Student: The target is a HicB family antitoxin of a type II toxin-antitoxin system, from the Terrabacteria group: MKDYHINVFWSDEDRCYIADIPDLKHCSARGETAESAVREVTVAKNLWIEAAREVGKPVPRPRYKPLIYQLGR

The starting binder is a nanobody: QVQLQESGGGLVQAGGSLRLSCTVSGRISEYPLLGWFRQAAGKGREFVAAMVWSYGMTYHTDSVKGRFTISKDSAKNTMYLQMNSLKPEDTAVYYCAHTVIRKDRSPEEKFTNWGQGTQVTVSS

Predicted complex (target, then binder):
Amino acid sequence: MKDYHINVFWSDEDRCYIADIPDLKHCSARGETAESAVREVTVAKNLWIEAAREVGKPVPRPRYKPLIYQLGR
Amino acid sequence: QVQLQESGGGLVQAGGSLRLSCTVSGRISEYPLLGWFRQAAGKGREFVAAMVWSYGMTYHTDSVKGRFTISKDSAKNTMYLQMNSLKPEDTAVYYCAHTVIRKDRSPEEKFTNWGQGTQVTVSS
Repeated sequence: MKDYHINVFWSDEDRCYIADIPDLKHCSARGETAESAVREVTVAKNLWIEAAREVGKPVPRPRYKPLIYQLGR
Repeated sequence: QVQLQESGGGLVQAGGSLRLSCTVSGRISEYPLLGWFRQAAGKGREFVAAMVWSYGMTYHTDSVKGRFTISKDSAKNTMYLQMNSLKPEDTAVYYCAHTVIRKDRSPEEKFTNWGQGTQVTVSS
């Protein structure tokens, strides 16, 4: 496993972009652009992992694979 | 320069609930990880729960998972610990604390700033 998958989408409800990391529970961030959402979720990812280690909680491995990768067989 | 003040402790019967508050003064953005710890008489400090302030990610020790909930109110610069279904084993002094995850700190400096503590006593 190399790195975590990031989903990015526009949220009509929040009126902003959301970036989300499926393998890390509740690891998400907002941005005014898709690029800034990815930058913010990358910060959240590093903090998620470092905080989990600090408090002795396991860090899930990257396992999520997007559907297009799975369909390409 | 971040200061921490706990409140909300007290005496409660088993099965009861309490909400602890930790009011943070100063520049909280420099201290992204805040936590709750507890110390029972004659024991060391034990991790209870923590949150990454800016992103809201939370962590709980297994013995309180499902019973305790950590949360925040950003407008009040306050972190909360909602404690439900309290047991006599939860009796302790509860502390809030913070740390900064920095490359230039040794592992022993994880949580370096602590509040004064608030007593929680759960009677049977």

Numbering each chain sequentially, where do they meet?

Tutor: Mainly along the target's helical stretch from Glu40 to Val55, with Lys57 just beyond and a neighbouring patch from Lys25 to Ala29. The binder uses its three CDR loops and some framework. Every structure and outcome here is computed, with no laboratory measurement behind it. Each candidate is compared with the baseline, the best design so far.

Student: In CDR2, Tyr55 hydrogen-bonds to target Glu40 and rests on Val43, Ala44 and Leu47. Tyr59 bonds to the backbone of target Trp48 and touches Ala51, Ala52, Val55 and Lys57. Would Y55Q with Y59W be an upgrade?

Tutor: No, a predicted downgrade, with no reliable pose. Glutamine may cover too little surface, or tryptophan may be too bulky.

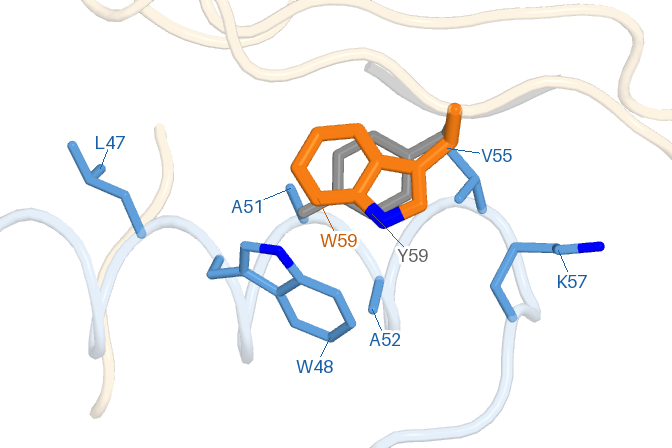
Y59W near target Trp48, Ala51 and Val55, with the old side chain gray, the new one orange and target residues blue. Only one of the repeated predictions is pictured each time, with dashes for its possible hydrogen bonds; the discussion ignores those that don't recur across predictions.

Student: In CDR3, Asp104 has no steady contact and Lys110 grazes target Glu54. Does D104G with K110H undermine the baseline?

Tutor: No, predicted binding keeps pace. Gly104 stays clear and His110 still only grazes Glu54, so both seem peripheral in this pose. The baseline stays.

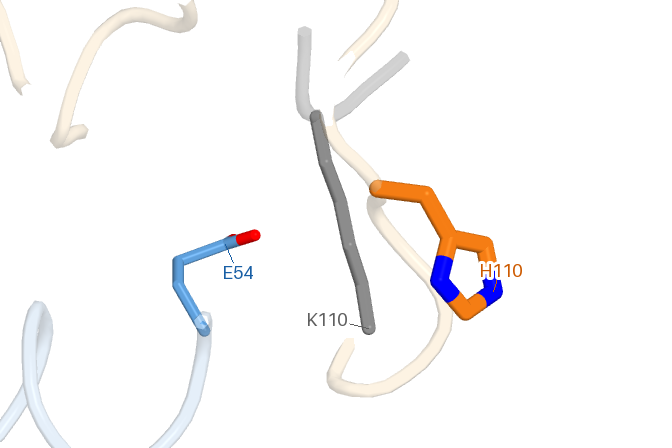
K110H beside target Glu54.

Student: If the binder carried Y55M alone, replacing the ring beside target Glu40 and Leu47, would binding get stronger?

Tutor: No, it is predicted to weaken, and the pose becomes uncertain. Methionine is hydrophobic, but offers neither a flat ring nor a hydroxyl for Glu40, which probably matters.

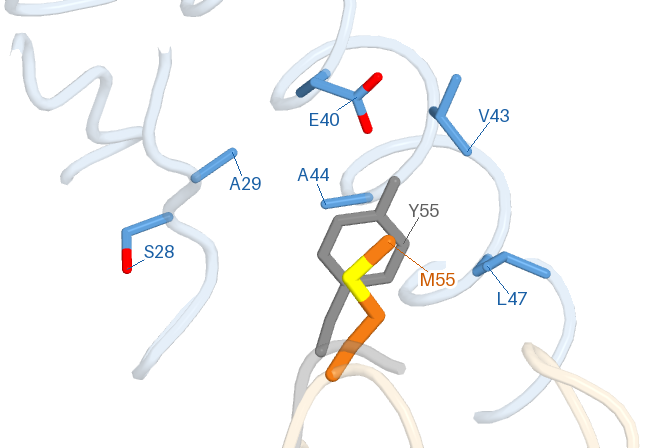
Y55M near target Glu40, Val43, Ala44 and Leu47.

Student: Met57 in CDR2 nestles against target Cys27, Ala44, Leu47 and Trp48. Does M57Q make a stronger or weaker binder?

Tutor: Weaker, by prediction, with no dependable placement. Glutamine is similar in length, but burying its polar amide in this greasy patch is probably costly.

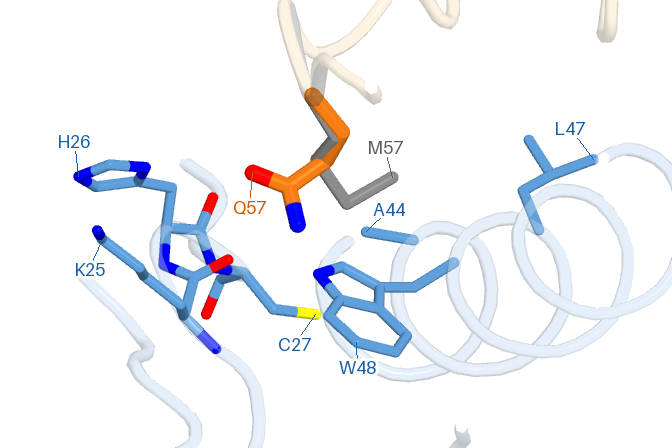
M57Q overlaid on the earlier pose, near target Cys27, Ala44, Leu47 and Trp48.

Student: Return to the tyrosines that bond to target Glu40 and Trp48. Does Y55F with Y59R weaken or strengthen the grip?

Tutor: It weakens the predicted grip, and no convincing pose emerges. Phe55 cannot bond to Glu40, while Arg59 would bring charge to a mostly nonpolar surface near target Lys57. Either could be responsible.

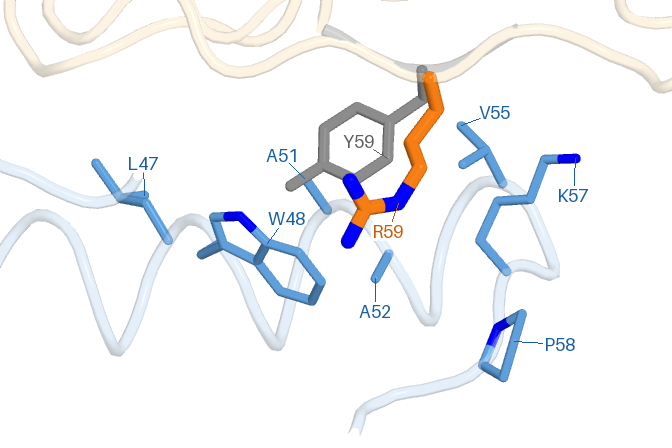
Y59R overlaid on the earlier pose, near target Trp48, Val55 and Lys57.

Student: Leu33 in CDR1 touches target Ala51 and Glu54, and Tyr59 also covers Ala51. Suppose we swap in L33A and Y59N. Is that an upgrade?

Tutor: No, a computed downgrade, without a settled pose. Both side chains shrink, plausibly leaving that part of the helix poorly covered.

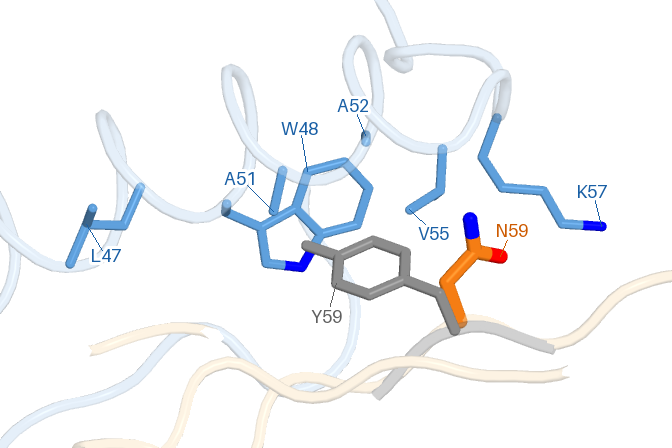
Y59N overlaid on the earlier pose, near target Trp48, Ala51 and Val55.

Student: Met57 sits by target Trp48, Ile101 in CDR3 contacts target Leu47, Glu50 and Ala51, and Lys110 brushes Glu54. Do M57I, I101L and K110N together undermine the baseline?

Tutor: No, they build on it in the prediction and form the new baseline. Ile57 touches just Ala44 and Trp48, Leu101 keeps the same partners, and Asn110 still only brushes Glu54. The hydrophobic shapes may fit better, but no single replacement can be credited.

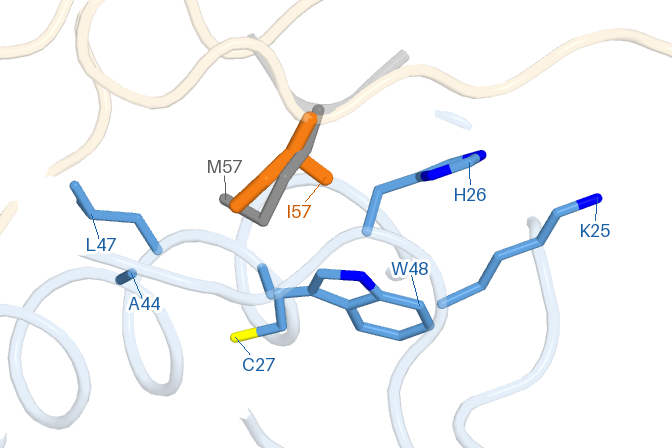
M57I near target Cys27, Ala44, Leu47 and Trp48.

Student: Leu33 and Leu101 both meet target Ala51, and Thr99 in CDR3 skims target Glu54. With L33I, T99D and L101I, would binding get stronger?

Tutor: No, it is expected to weaken. Ile33 keeps Ala51 but loses Glu54, and Ile101 has no steady contact. Asp99 puts a negative charge close to Glu54, so repulsion is a likely contributor, especially as Ile101 packs well enough in the starting design.

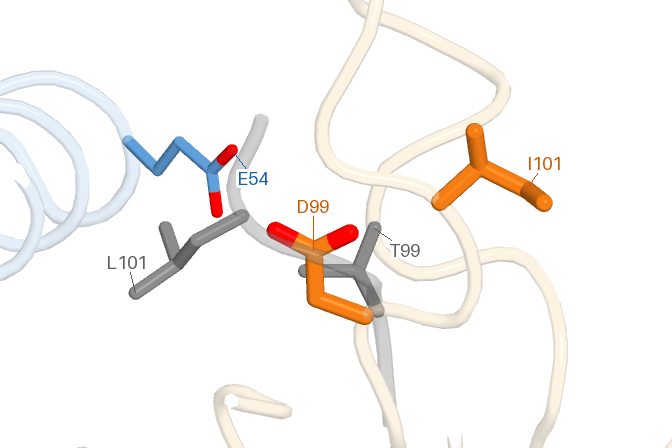
L101I and T99D near target Glu54, with the old binder overlaid on the new pose.

Student: Tyr31 in CDR1 now lies on target Val43 and Leu47. Do Y31F, T99Y and L101V, the latter two by target Glu54 and Ala51, give a stronger or weaker binder?

Tutor: Much weaker, as modelled, with no trustworthy pose. Tyr99 might crowd the interface or Val101 fall short, and the lost hydroxyl at 31 cannot be judged separately.

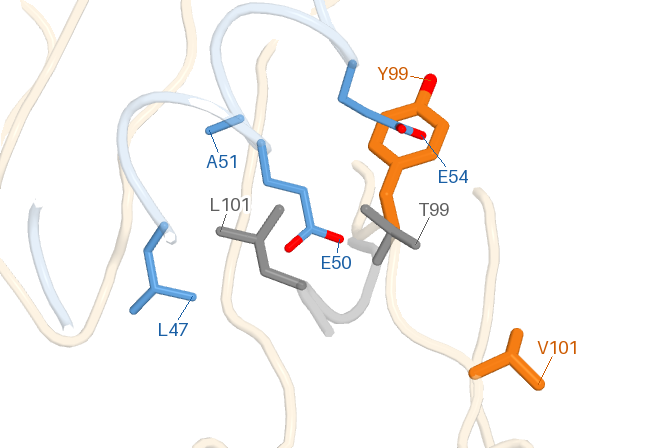
L101V and T99Y overlaid on the earlier pose, near target Leu47, Glu50, Ala51 and Glu54.

Student: Tyr59 both packs against target Trp48 and bonds to its backbone. Does Y59F alone weaken or strengthen the grip?

Tutor: It strengthens the predicted grip and joins the baseline. The hydrogen bond goes, but Phe59 keeps Trp48, Ala51, Ala52, Val55 and Lys57. The ring seems to be what counts, and the hydroxyl may not repay the cost of shedding its water.

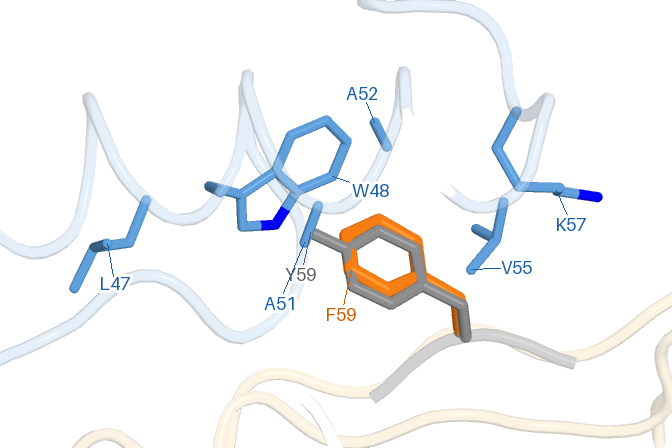
Y59F among target Trp48, Ala51, Ala52, Val55 and Lys57.

Student: Tyr31 covers target Val43 and Leu47, and Phe111 in CDR3 touches target Val55. Would Y31W with F111L be an upgrade?

Tutor: No, a predicted downgrade. Trp31 reaches the same two residues, while Leu111 has no steady hold on Val55. That loss may explain it, though the larger ring could also fit less well.

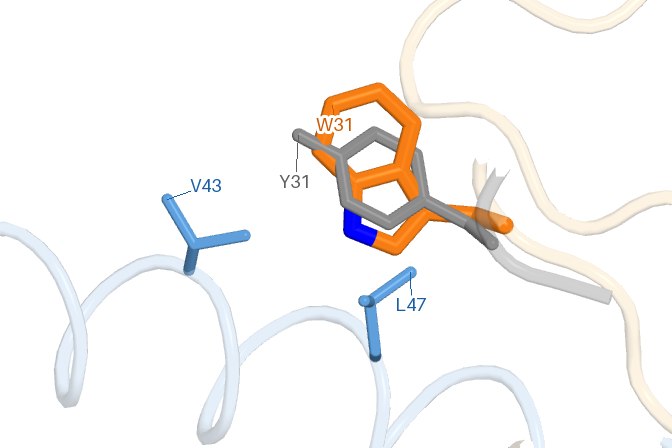
Y31W beside target Val43 and Leu47.

Student: Leu101 leans on target Leu47, Glu50 and Ala51. Does L101N undermine the baseline?

Tutor: Yes, it undermines predicted binding. Asn101 leaves all three and merely grazes Glu54. The binder's Pro107 gains target Val55, and Asn110 bonds to the backbone of Glu54, but these apparently cannot make up for the hydrophobic packing.

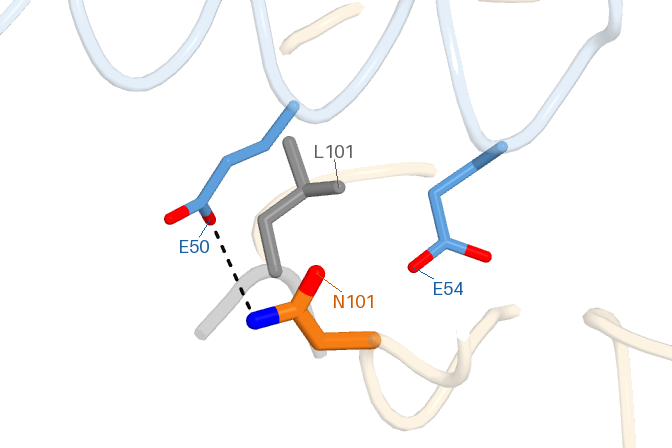
L101N near target Glu50 and Glu54, with the old binder overlaid on the new pose.

Student: In CDR3, Glu108 has no steady contact and Glu109 hardly reaches target Glu54. With E108G and E109Q, would binding get stronger?

Tutor: Yes, it is predicted to get stronger, and both are carried forward. The backbones of Gly108 and Gln109 now hydrogen-bond to Glu54, as does Asn110. Leu101 trades target Leu47 and Ala51 for Glu54, Tyr31 leaves Leu47, and Ile57 gains Cys27. Removing two negative charges probably lets the loop approach this acidic residue, perhaps helped by glycine's flexibility.

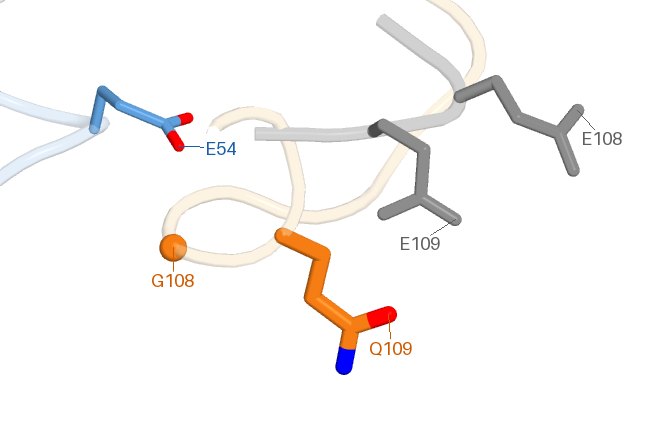
E108G and E109Q near target Glu54, with the old binder overlaid on the new pose.

Student: Ile57 touches target Cys27, Ala44 and Trp48, and Gly108 bonds to Glu54. Does I57F with G108D make a stronger or weaker binder?

Tutor: Far weaker, by prediction. Phe57 adds target His26 and Leu47, but Asp108 loses Glu54. Elsewhere, Tyr31 and Leu101 return to their earlier contacts, Val52 loses target Leu47, and Tyr55 loses a contact with target Ala29. The ring may wedge CDR2 away, or the acid may repel Glu54. Touching more residues need not mean fitting better.

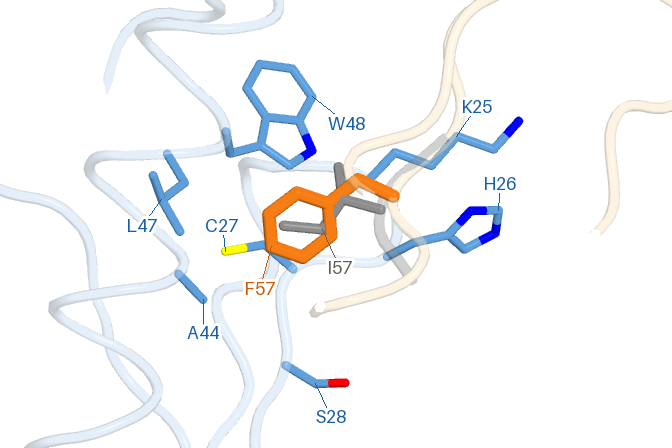
I57F near target His26, Cys27, Ala44, Leu47 and Trp48.

Student: Tyr31 has no steady contact in this baseline. Does Y31R weaken or strengthen the grip?

Tutor: It weakens the computed grip. Arg31 reaches target Leu47, Leu101 moves from Glu54 to Leu47 and Ala51, and Phe111 regains Val55. Ile57 loses Cys27, and Gly108 loses its bond to the backbone of Glu54. This mixed exchange does not clearly explain the result.

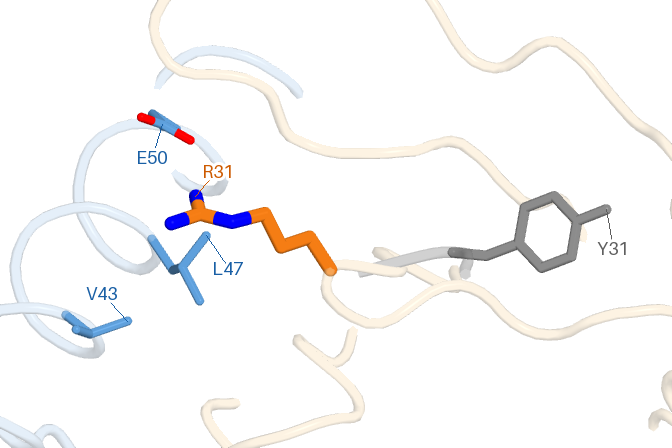
Y31R near target Val43, Leu47 and Glu50, with the old binder overlaid on the new pose.

Student: Phe59 spans the target from Trp48 to Lys57, and Ser106 in CDR3 skims Glu54. Suppose we swap in F59V and S106D. An upgrade?

Tutor: No, a large predicted downgrade, with no credible pose. Valine is probably too small to replace the ring, and aspartate again brings an acid toward Glu54.

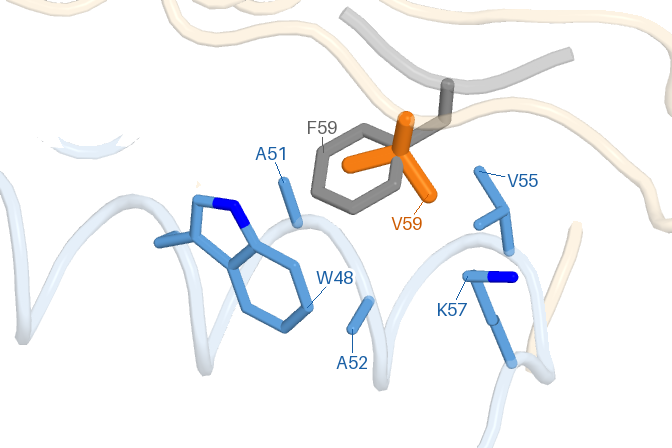
F59V near target Trp48, Ala51, Ala52, Val55 and Lys57.

Student: Neither Ser54 in CDR2 nor Thr99 now has a steady contact. Does S54K with T99I undermine the baseline?

Tutor: No, the pair builds on its predicted binding and is kept. Lys54 forms a salt bridge with target Glu40, and Ile99 packs against target Glu54. Tyr31 regains Val43 and Leu47, and Leu101 regains Ala51, though positions 108 to 110 each give up a backbone-mediated bond with Glu54. Charge pairing and added packing could both contribute.

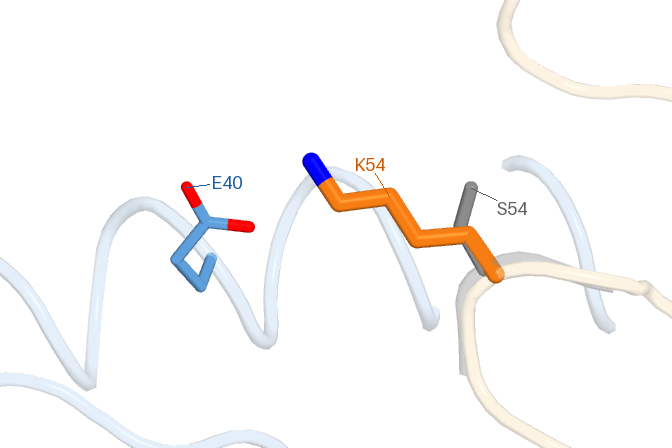
S54K beside target Glu40.

Student: Ile57 rests on target Cys27, Ala44 and Trp48, and Ile99 on Glu54. With I57R and I99S, would binding get stronger?

Tutor: No, it is predicted to weaken sharply, leaving the pose unresolved. Arginine would push a bulky charge into a hydrophobic patch, and serine probably gives up the packing at 99.

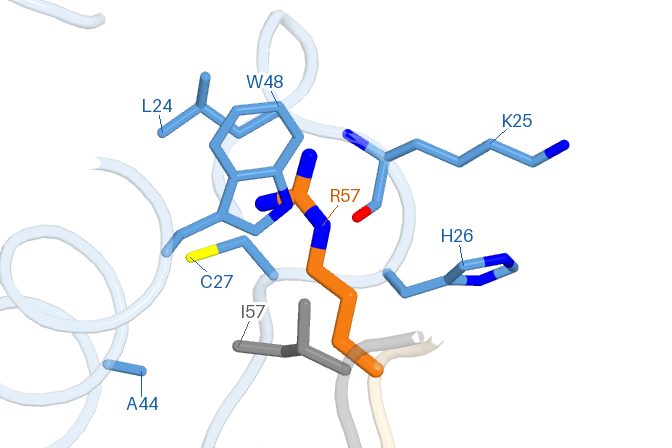
I57R overlaid on the earlier pose, near target Cys27, Ala44 and Trp48.

Student: Tyr55 bonds to target Glu40, Ile57 meets Trp48, and Pro107 in CDR3 now touches target Arg53. Do Y55D, I57T and P107S give a stronger or weaker binder?

Tutor: Much weaker in the prediction, with no reliable pose. Asp55 would face a like charge, Thr57 offers less hydrophobic surface, and Ser107 may loosen the loop. Their shares cannot be separated.

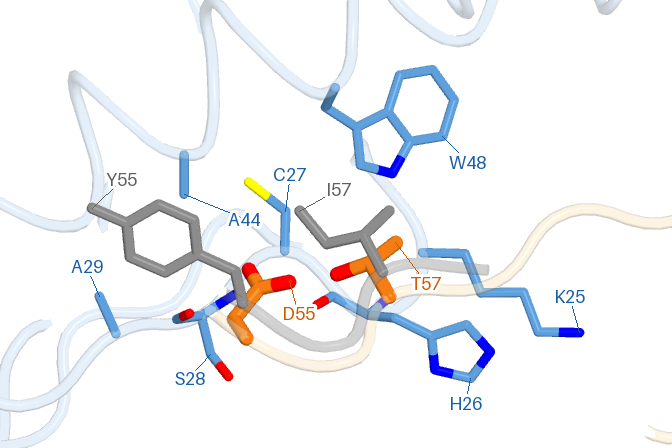
Y55D and I57T overlaid on the earlier pose, near target Cys27, Ala29, Ala44 and Trp48.

Student: Which design comes out best overall?

Tutor: The one carrying S54K, M57I, Y59F, T99I, I101L, E108G, E109Q and K110N. Its modelled interface is confident, and its predicted binding is far better than at the start: QVQLQESGGGLVQAGGSLRLSCTVSGRISEYPLLGWFRQAAGKGREFVAAMVWKYGITFHTDSVKGRFTISKDSAKNTMYLQMNSLKPEDTAVYYCAHIVLRKDRSPGQNFTNWGQGTQVTVSS

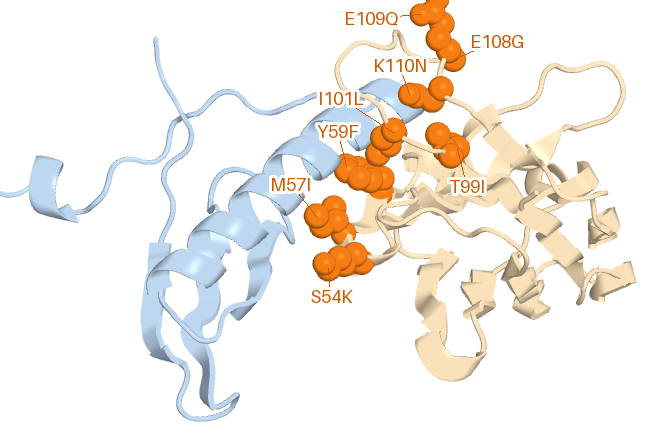
The final complex, with the target pale blue, the binder pale orange and side chains that differ from the start as orange spheres.

Student: What does this target want from a binder?

Tutor: The predictions favor a hydrophobic core, supplied largely by CDR2. That means tyrosine at 55, covering the helix and bonding to target Glu40, a nonpolar chain such as isoleucine at 57, and phenylalanine at 59 against target Trp48. Binder Tyr31, Leu33, Phe47, Val52, Ile99 and Leu101 extend the packing, while framework His60 and Asp62 hold target Lys57.

Around that core, they favor complementing the target's acids, with lysine at 54 for Glu40, and an uncharged stretch from 108 to 110 that hydrogen-bonds to Glu54. They disfavor acidic side chains near either glutamate, polar replacements at 57 or 101, and losing the ring at 55 or 59. Extra bulk at 57 or 59 also looks risky, though that evidence comes only from combined replacements.